# Side-chain changes in a nanobody against a JAB domain-containing protein

The target is a JAB domain-containing protein from Bradymonadales.

Target sequence: MSASLHRVDERWTPALLAELSTWVSAAYPEEGCGLVLQSEDGSWRFHPCENVADRYHALDPEMYPRTARDFYMIDPMEFVRVDERGEHLAAIVHSHPDVGDYFSAEDVAAATFPRDSEEEALEPIYPDTDYLVVSVRKGQADGATLFRFLEEQGGFEGVRRFEAPELHRGEAALKGSAEAVS

Starting nanobody, numbered sequentially along the chain: DVQLVESGGGLVQPGGSLRLSCAASGFLFSASSMSWFRQAPGKEREFIGAIYLLASRAYYAVSEKGRFTISRDNSKNTLYLQMNSLRPEDTAVYYCAATPRLTGPRRSSDFQYWGQGTLVTVSS

A model of the two together, with the target as the first chain:
């Protein structure tokens, strides 16, 4: 990491982290996924998404050789609806079952334009979108790393890690919110 | 039924310009990645470039060196290819193609839907 220090973005609230962690953990042992969307007023929300990798694999296993156990795929219509609503795609979220919260070569390939050689500079398809990778082991989220494309580094770097307590802290707030009718 | 129909091909002199159109129907154009390919006689089909879904800009094969511009108009369900500084080696049938795949498609096997093609001839 060069000289950049990234400010803590408080929009990653305990409630948001608990919601997304719960959603992607429920997919275990498959990869879960979803979107963090920013409304026009600047507020963030988690939008859970179905991992459609198995559907596409069944349609064409040569074109889509991976399944939901080690790949994620979000229905393209989710992105069209984000654009139609005028929302900003703040982050794409997915989970890694039993392998940790690293940004793999496959994750880099999915986030960048194709290259003819490694000598070409990487270019992000969504330059203002972060990627949150959630580690899920035995059905439990145990950490997450936020990856951002940094032009000075020429690639994606982990810019913030969330430890397991941080991912789960908001679960009580979600329950309290649902039960606050007294 | 899915249809992709290219138009705008024809004869043009070297150094000239040409704009191709690809009219799409029968599928959700705005939810598809779109691409242009070309095939010269006796050669393999060659990737020109693509607009991926929600990408900030089009991606081009390195060999095109900024002579071509791909754009799309979702309101008209139309993909465009603007070609400038045309050379005799640009003579080919030009095809548009579509796929629901969000990222990475550049091989012809990555695309499910194809047009019939439009012939571009660059000759003096």

All structures and outcomes here are computed predictions, with no binding measurements behind them.

## The CDR loops

The first step, L53W in the binder's CDR2, is predicted to destabilize the complex. Neither version can be placed reliably on the target, so no contact explains why the larger indole fares worse than leucine. The starting design remains the parent sequence.

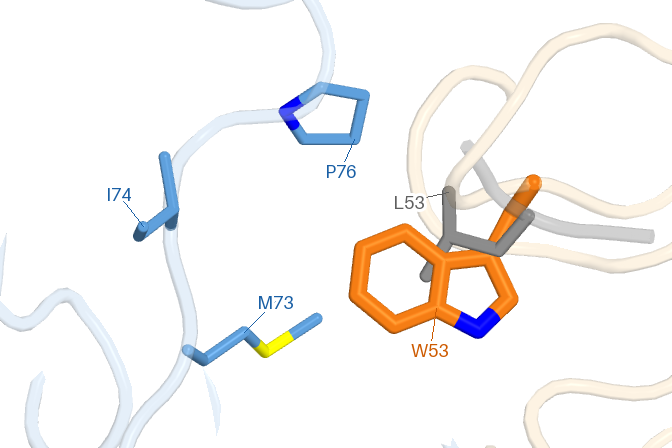
L53W near target Met73, Ile74 and Pro76, with the parent superimposed on the variant's pose, the old side chain gray, the new one orange and target residues blue. In every panel, a dashed line is a polar contact in that particular model; the text follows the consensus of the predictions, so the two can differ.

Y52Q, one position earlier, is computed to be unfavorable. It trades an aromatic ring for a flexible polar amide. The ring may supply useful packing surface, but the binding geometry is uncertain for both sequences.

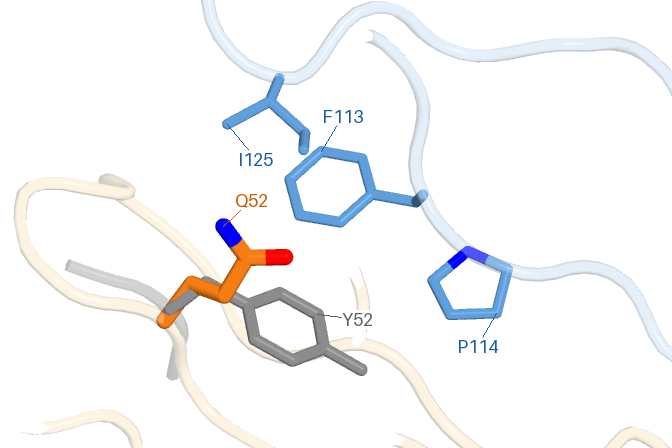
Y52Q with target Phe113, Pro114 and Ile125.

In CDR1, A31L is predicted to be damaging. Leucine needs more room than alanine, although without a dependable pose crowding is only a conjecture.

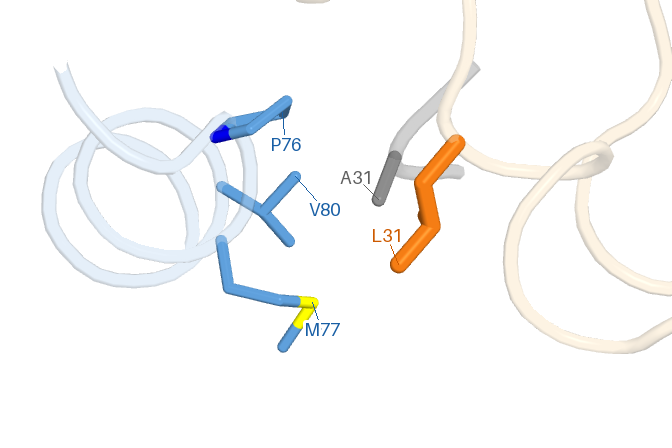
A31L beside target Pro76, Met77 and Val80.

The CDR3 mutation R101Y is predicted to be tolerated, with essentially no change. Exchanging the positive charge for a phenol leaves the binder's placement unresolved, and the parent sequence keeps arginine.

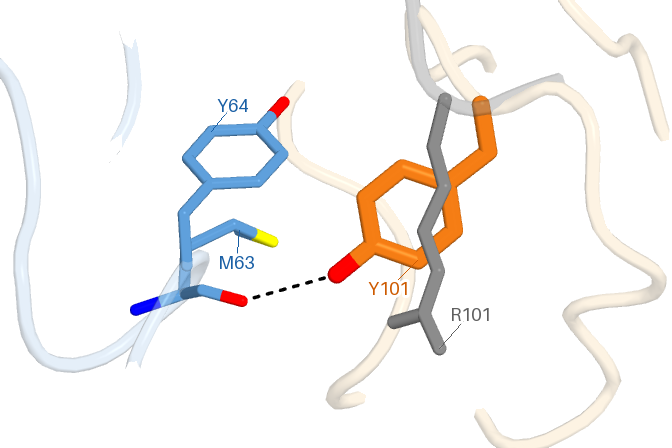
R101Y with target Met63 and Tyr64.

Back in CDR2, A55I is computed to be unfavorable. A β-branched side chain may be harder to accommodate than a methyl group, but neither model is certain enough to show this.

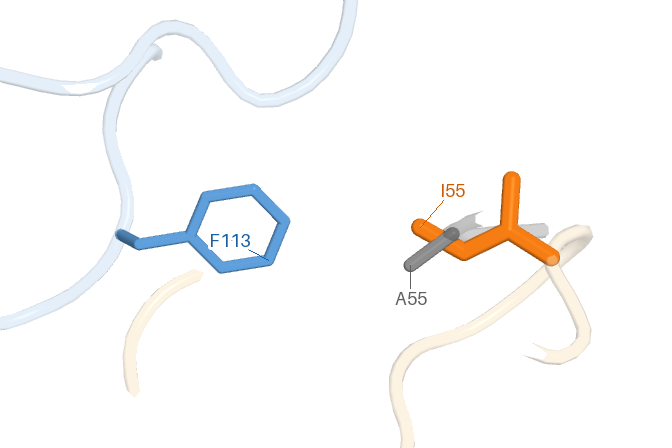
A55I near target Phe113, with the parent overlaid on the variant's pose.

Y59W, also in CDR2, is predicted to destabilize the complex. The position stays aromatic while its ring system grows. The binding mode is again undefined, so the loss cannot be traced to an interaction.

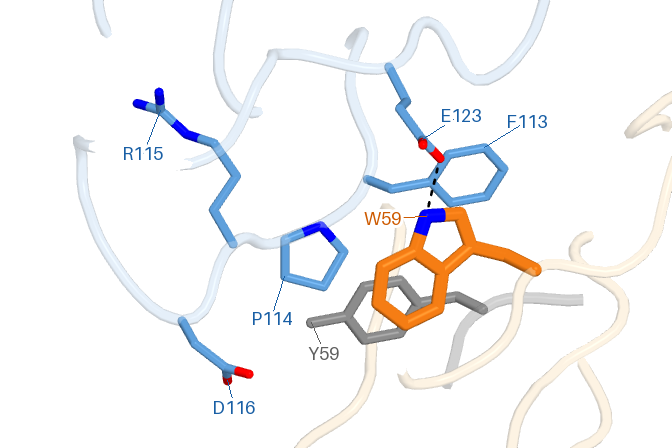
Y59W among target Phe113, Pro114, Arg115, Asp116 and Glu123.

L28T in CDR1 is predicted to stabilize the complex greatly. The previously unsettled binder now takes a well-defined position, with its Thr28 resting against Met77 in a target helix. Threonine is shorter and more polar than leucine, and may suit a partly exposed site where its methyl group can meet the methionine while its hydroxyl stays solvated. This variant becomes the parent sequence.

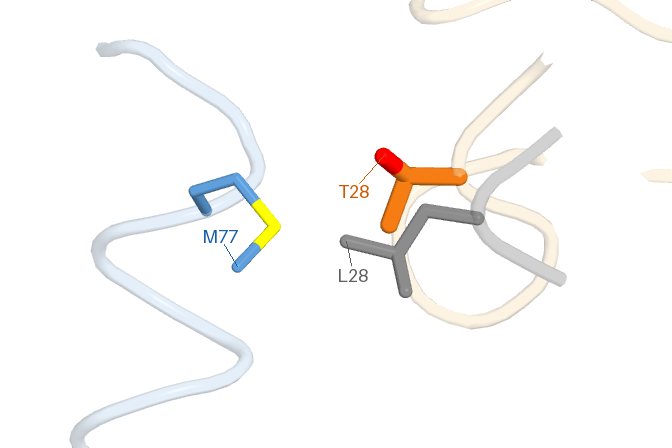
L28T next to target Met77.

## Around target Tyr64, Phe113 and Pro114

R101L in CDR3 is computed to be unfavorable. Both arginine and leucine lie against target Tyr64, and binder Leu54 even gains a contact with target Tyr126, so the contacts alone do not explain the result. Since tyrosine is tolerated here in the starting design, one tentative reading is that a flat, polar end group suits this site better than a branched aliphatic one.

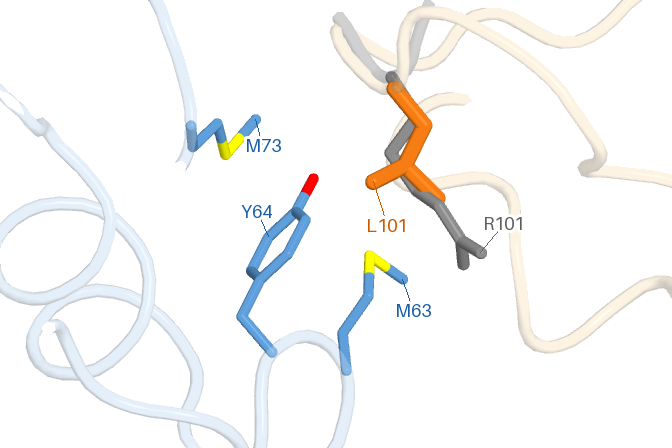
R101L with target Met63, Tyr64 and Met73.

Further along CDR3, G104F is predicted to be severely damaging. The glycine only grazes target Pro114, and with phenylalanine the binder no longer docks in a reliable way. The ring probably finds no room, or the loop may need a backbone conformation that only glycine adopts easily.

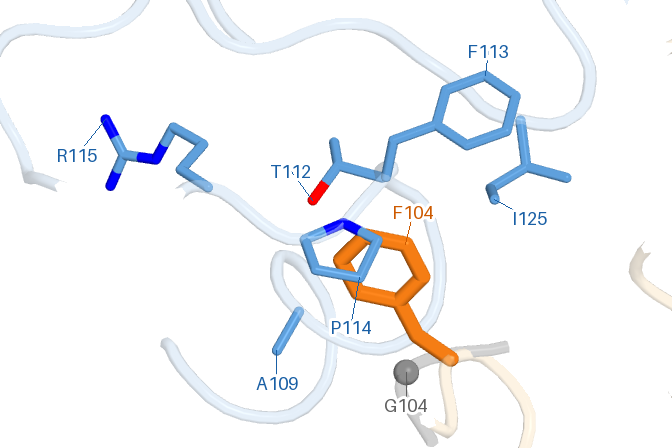
G104F overlaid on the parent's pose, with target Ala109, Thr112, Phe113, Pro114, Arg115 and Ile125.

A55F in CDR2 is predicted to destabilize the complex strongly. Binder Ala55 sits against target Phe113, whereas the variant has no trustworthy placement. Together with the isoleucine result, this suggests that the position accommodates bulk poorly, even next to an aromatic partner.

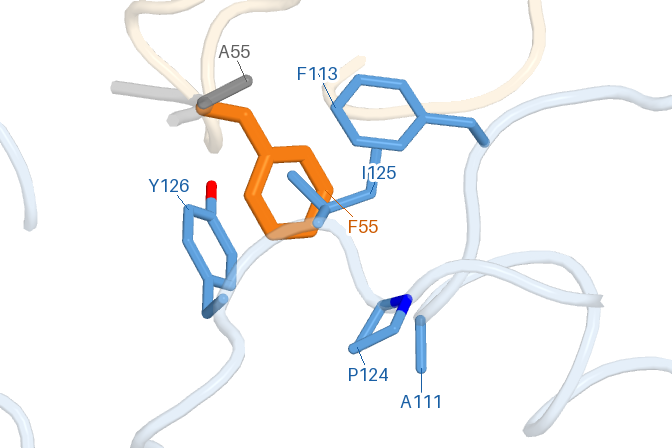
A55F overlaid on the parent's pose, with target Ala111, Phe113, Pro124, Ile125 and Tyr126.

The CDR2 mutation Y59F is predicted to be advantageous. Binder Tyr59 contacts target Phe113 and Pro114 and forms a hydrogen bond to the Pro114 backbone. Phe59 gives up that bond, keeps Phe113, and meets target Glu123 and Ile125 instead of Pro114.

Other binder residues shift as well. Framework Phe47 reaches target Phe113, Tyr52 exchanges target Pro114 for Ile125, and Leu53 gains target Phe79, while Ala55 and Arg57 leave target Phe113. Removing the hydroxyl apparently permits hydrophobic packing worth more than the hydrogen bond, an arrangement the larger tryptophan may not allow. The mutation is carried forward, making L28T+Y59F the parent sequence.

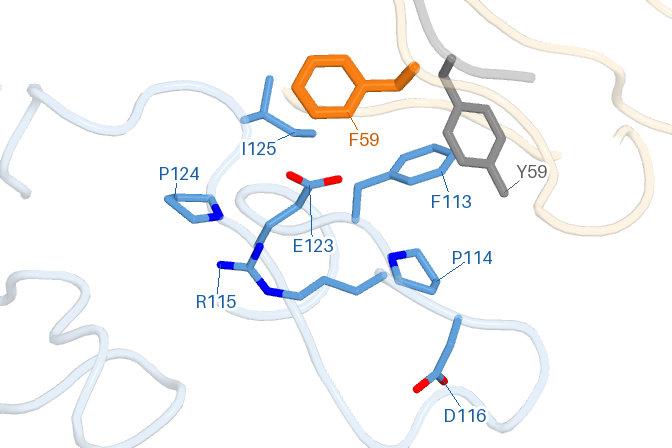
Y59F with target residues Phe113 to Asp116 and Glu123 to Ile125.

In CDR3, R106F is computed to be highly unfavorable. The arginine hydrogen-bonds to the backbone of target Thr112 and lies along Phe113 and Pro114, whereas phenylalanine retains only Pro114. Binder Phe59 also loses target Glu123, and binder Pro100 loses target Met73 and Pro76. A rigid ring lacks arginine's reach and hydrogen-bond donors, and the distant losses suggest that the arginine helps seat the wider interface.

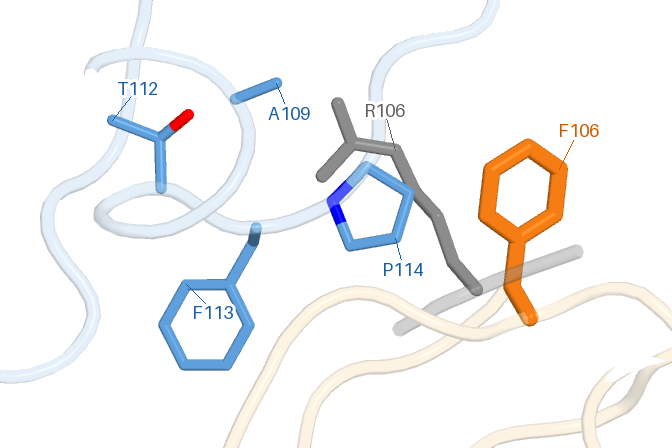
R106F beside target Ala109, Thr112, Phe113 and Pro114.

## CDR3 near target Met63 and Pro76

F111L is predicted to destabilize the complex markedly. Either side chain merely brushes target Met63, so the direct contact explains little. Elsewhere, binder Pro100 separates from target Pro76, and the backbone of binder Leu102 loses its hydrogen bond to target Tyr126. The phenylalanine plausibly supports the shape of CDR3 from within the nanobody.

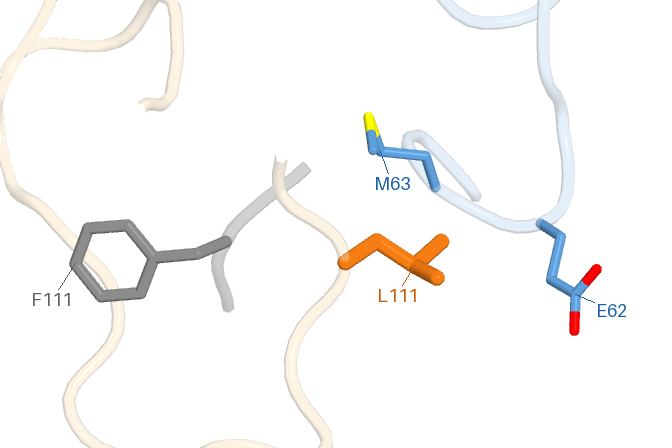
F111L near target Glu62 and Met63, with the parent superimposed on the variant's pose.

The next step, P100A, is predicted to be damaging. Proline nestles among target Tyr56, Met73 and Pro76, while alanine makes only glancing contact with these and Tyr64. Hydrogen bonds from binder Arg101 to the target Met63 backbone, and from the binder Leu102 backbone to target Tyr126, disappear.

In exchange, binder Leu102 reaches target Pro76, binder Arg106 bonds to the target Pro114 backbone, and binder Val62 moves from target Asp116 to Glu120. These gains seem not to replace the packing and rigidity of the proline ring.

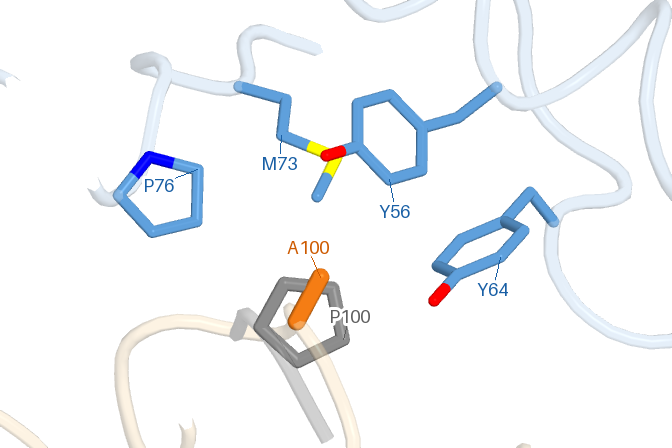
P100A among target Tyr56, Tyr64, Met73 and Pro76.

## The target segment from Glu123 to Tyr126

T103G in CDR3 is computed to be strongly favorable. Threonine leans on target Ala110, whereas glycine makes a backbone hydrogen bond to target Tyr126, replacing the one from binder Leu102. Binder Arg101 loses its bond to the target Met63 backbone, and binder Gln112 its packing against target Tyr64. Glycine's flexibility may let the loop meet Tyr126 with less strain, outweighing these losses. The parent sequence becomes L28T+Y59F+T103G.

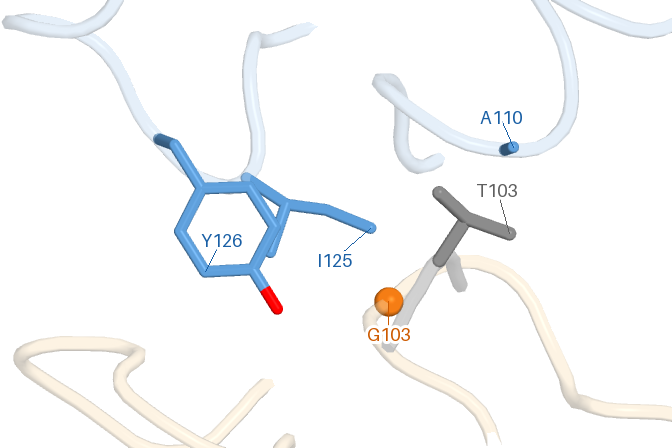
T103G with target Ala110, Ile125 and Tyr126.

R57S in CDR2 is predicted to be very damaging. Binder Arg57 forms a salt bridge with target Glu123, which short, neutral serine cannot reproduce, and the variant's position on the target becomes uncertain. The charge pair probably helps orient CDR2, and arginine is retained.

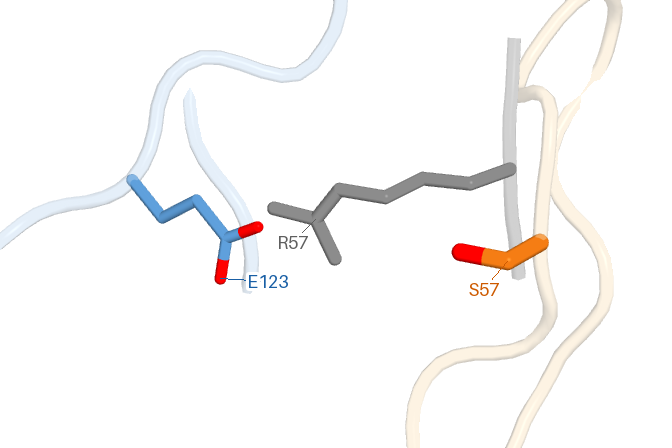
R57S opposite target Glu123.

## The interface as a whole

The best design overall is L28T+Y59F+T103G, predicted to form a far more stable complex than the starting nanobody.

Its sequence: DVQLVESGGGLVQPGGSLRLSCAASGFTFSASSMSWFRQAPGKEREFIGAIYLLASRAFYAVSEKGRFTISRDNSKNTLYLQMNSLRPEDTAVYYCAATPRLGGPRRSSDFQYWGQGTLVTVSS

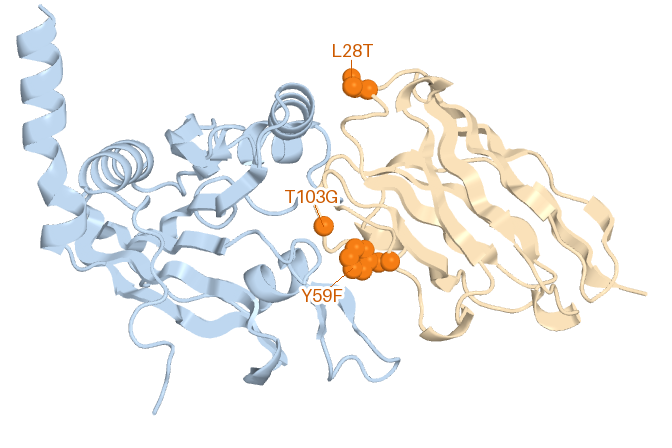
The whole complex, with the target pale blue, the binder pale orange and the side chains changed by L28T+Y59F+T103G as orange spheres.

The predictions favor a binder that covers two hydrophobic patches. Around target Phe113 and Ile125, they favor aromatic rings at binder positions 47, 52 and 59, with phenylalanine preferred at 59. Around target Pro76, Met77 and Phe79, they favor the binder's compact Thr28, Ala31 and Pro100, alongside leucines at 53, 54 and 102.

Polar and structural residues complete the modelled interface. Binder Arg57 pairs with target Glu123, binder Arg106 lies along target Phe113 and Pro114, and binder Arg101 meets target Tyr64. Within CDR3, Gly103 offers its backbone to target Tyr126, and Phe111 appears to brace the loop.

The predictions argue against added bulk at binder positions 31, 53, 55, 59 and 104, against losing the rings at 52, 100 and 111, and against replacing arginine with serine at 57, leucine at 101 or phenylalanine at 106.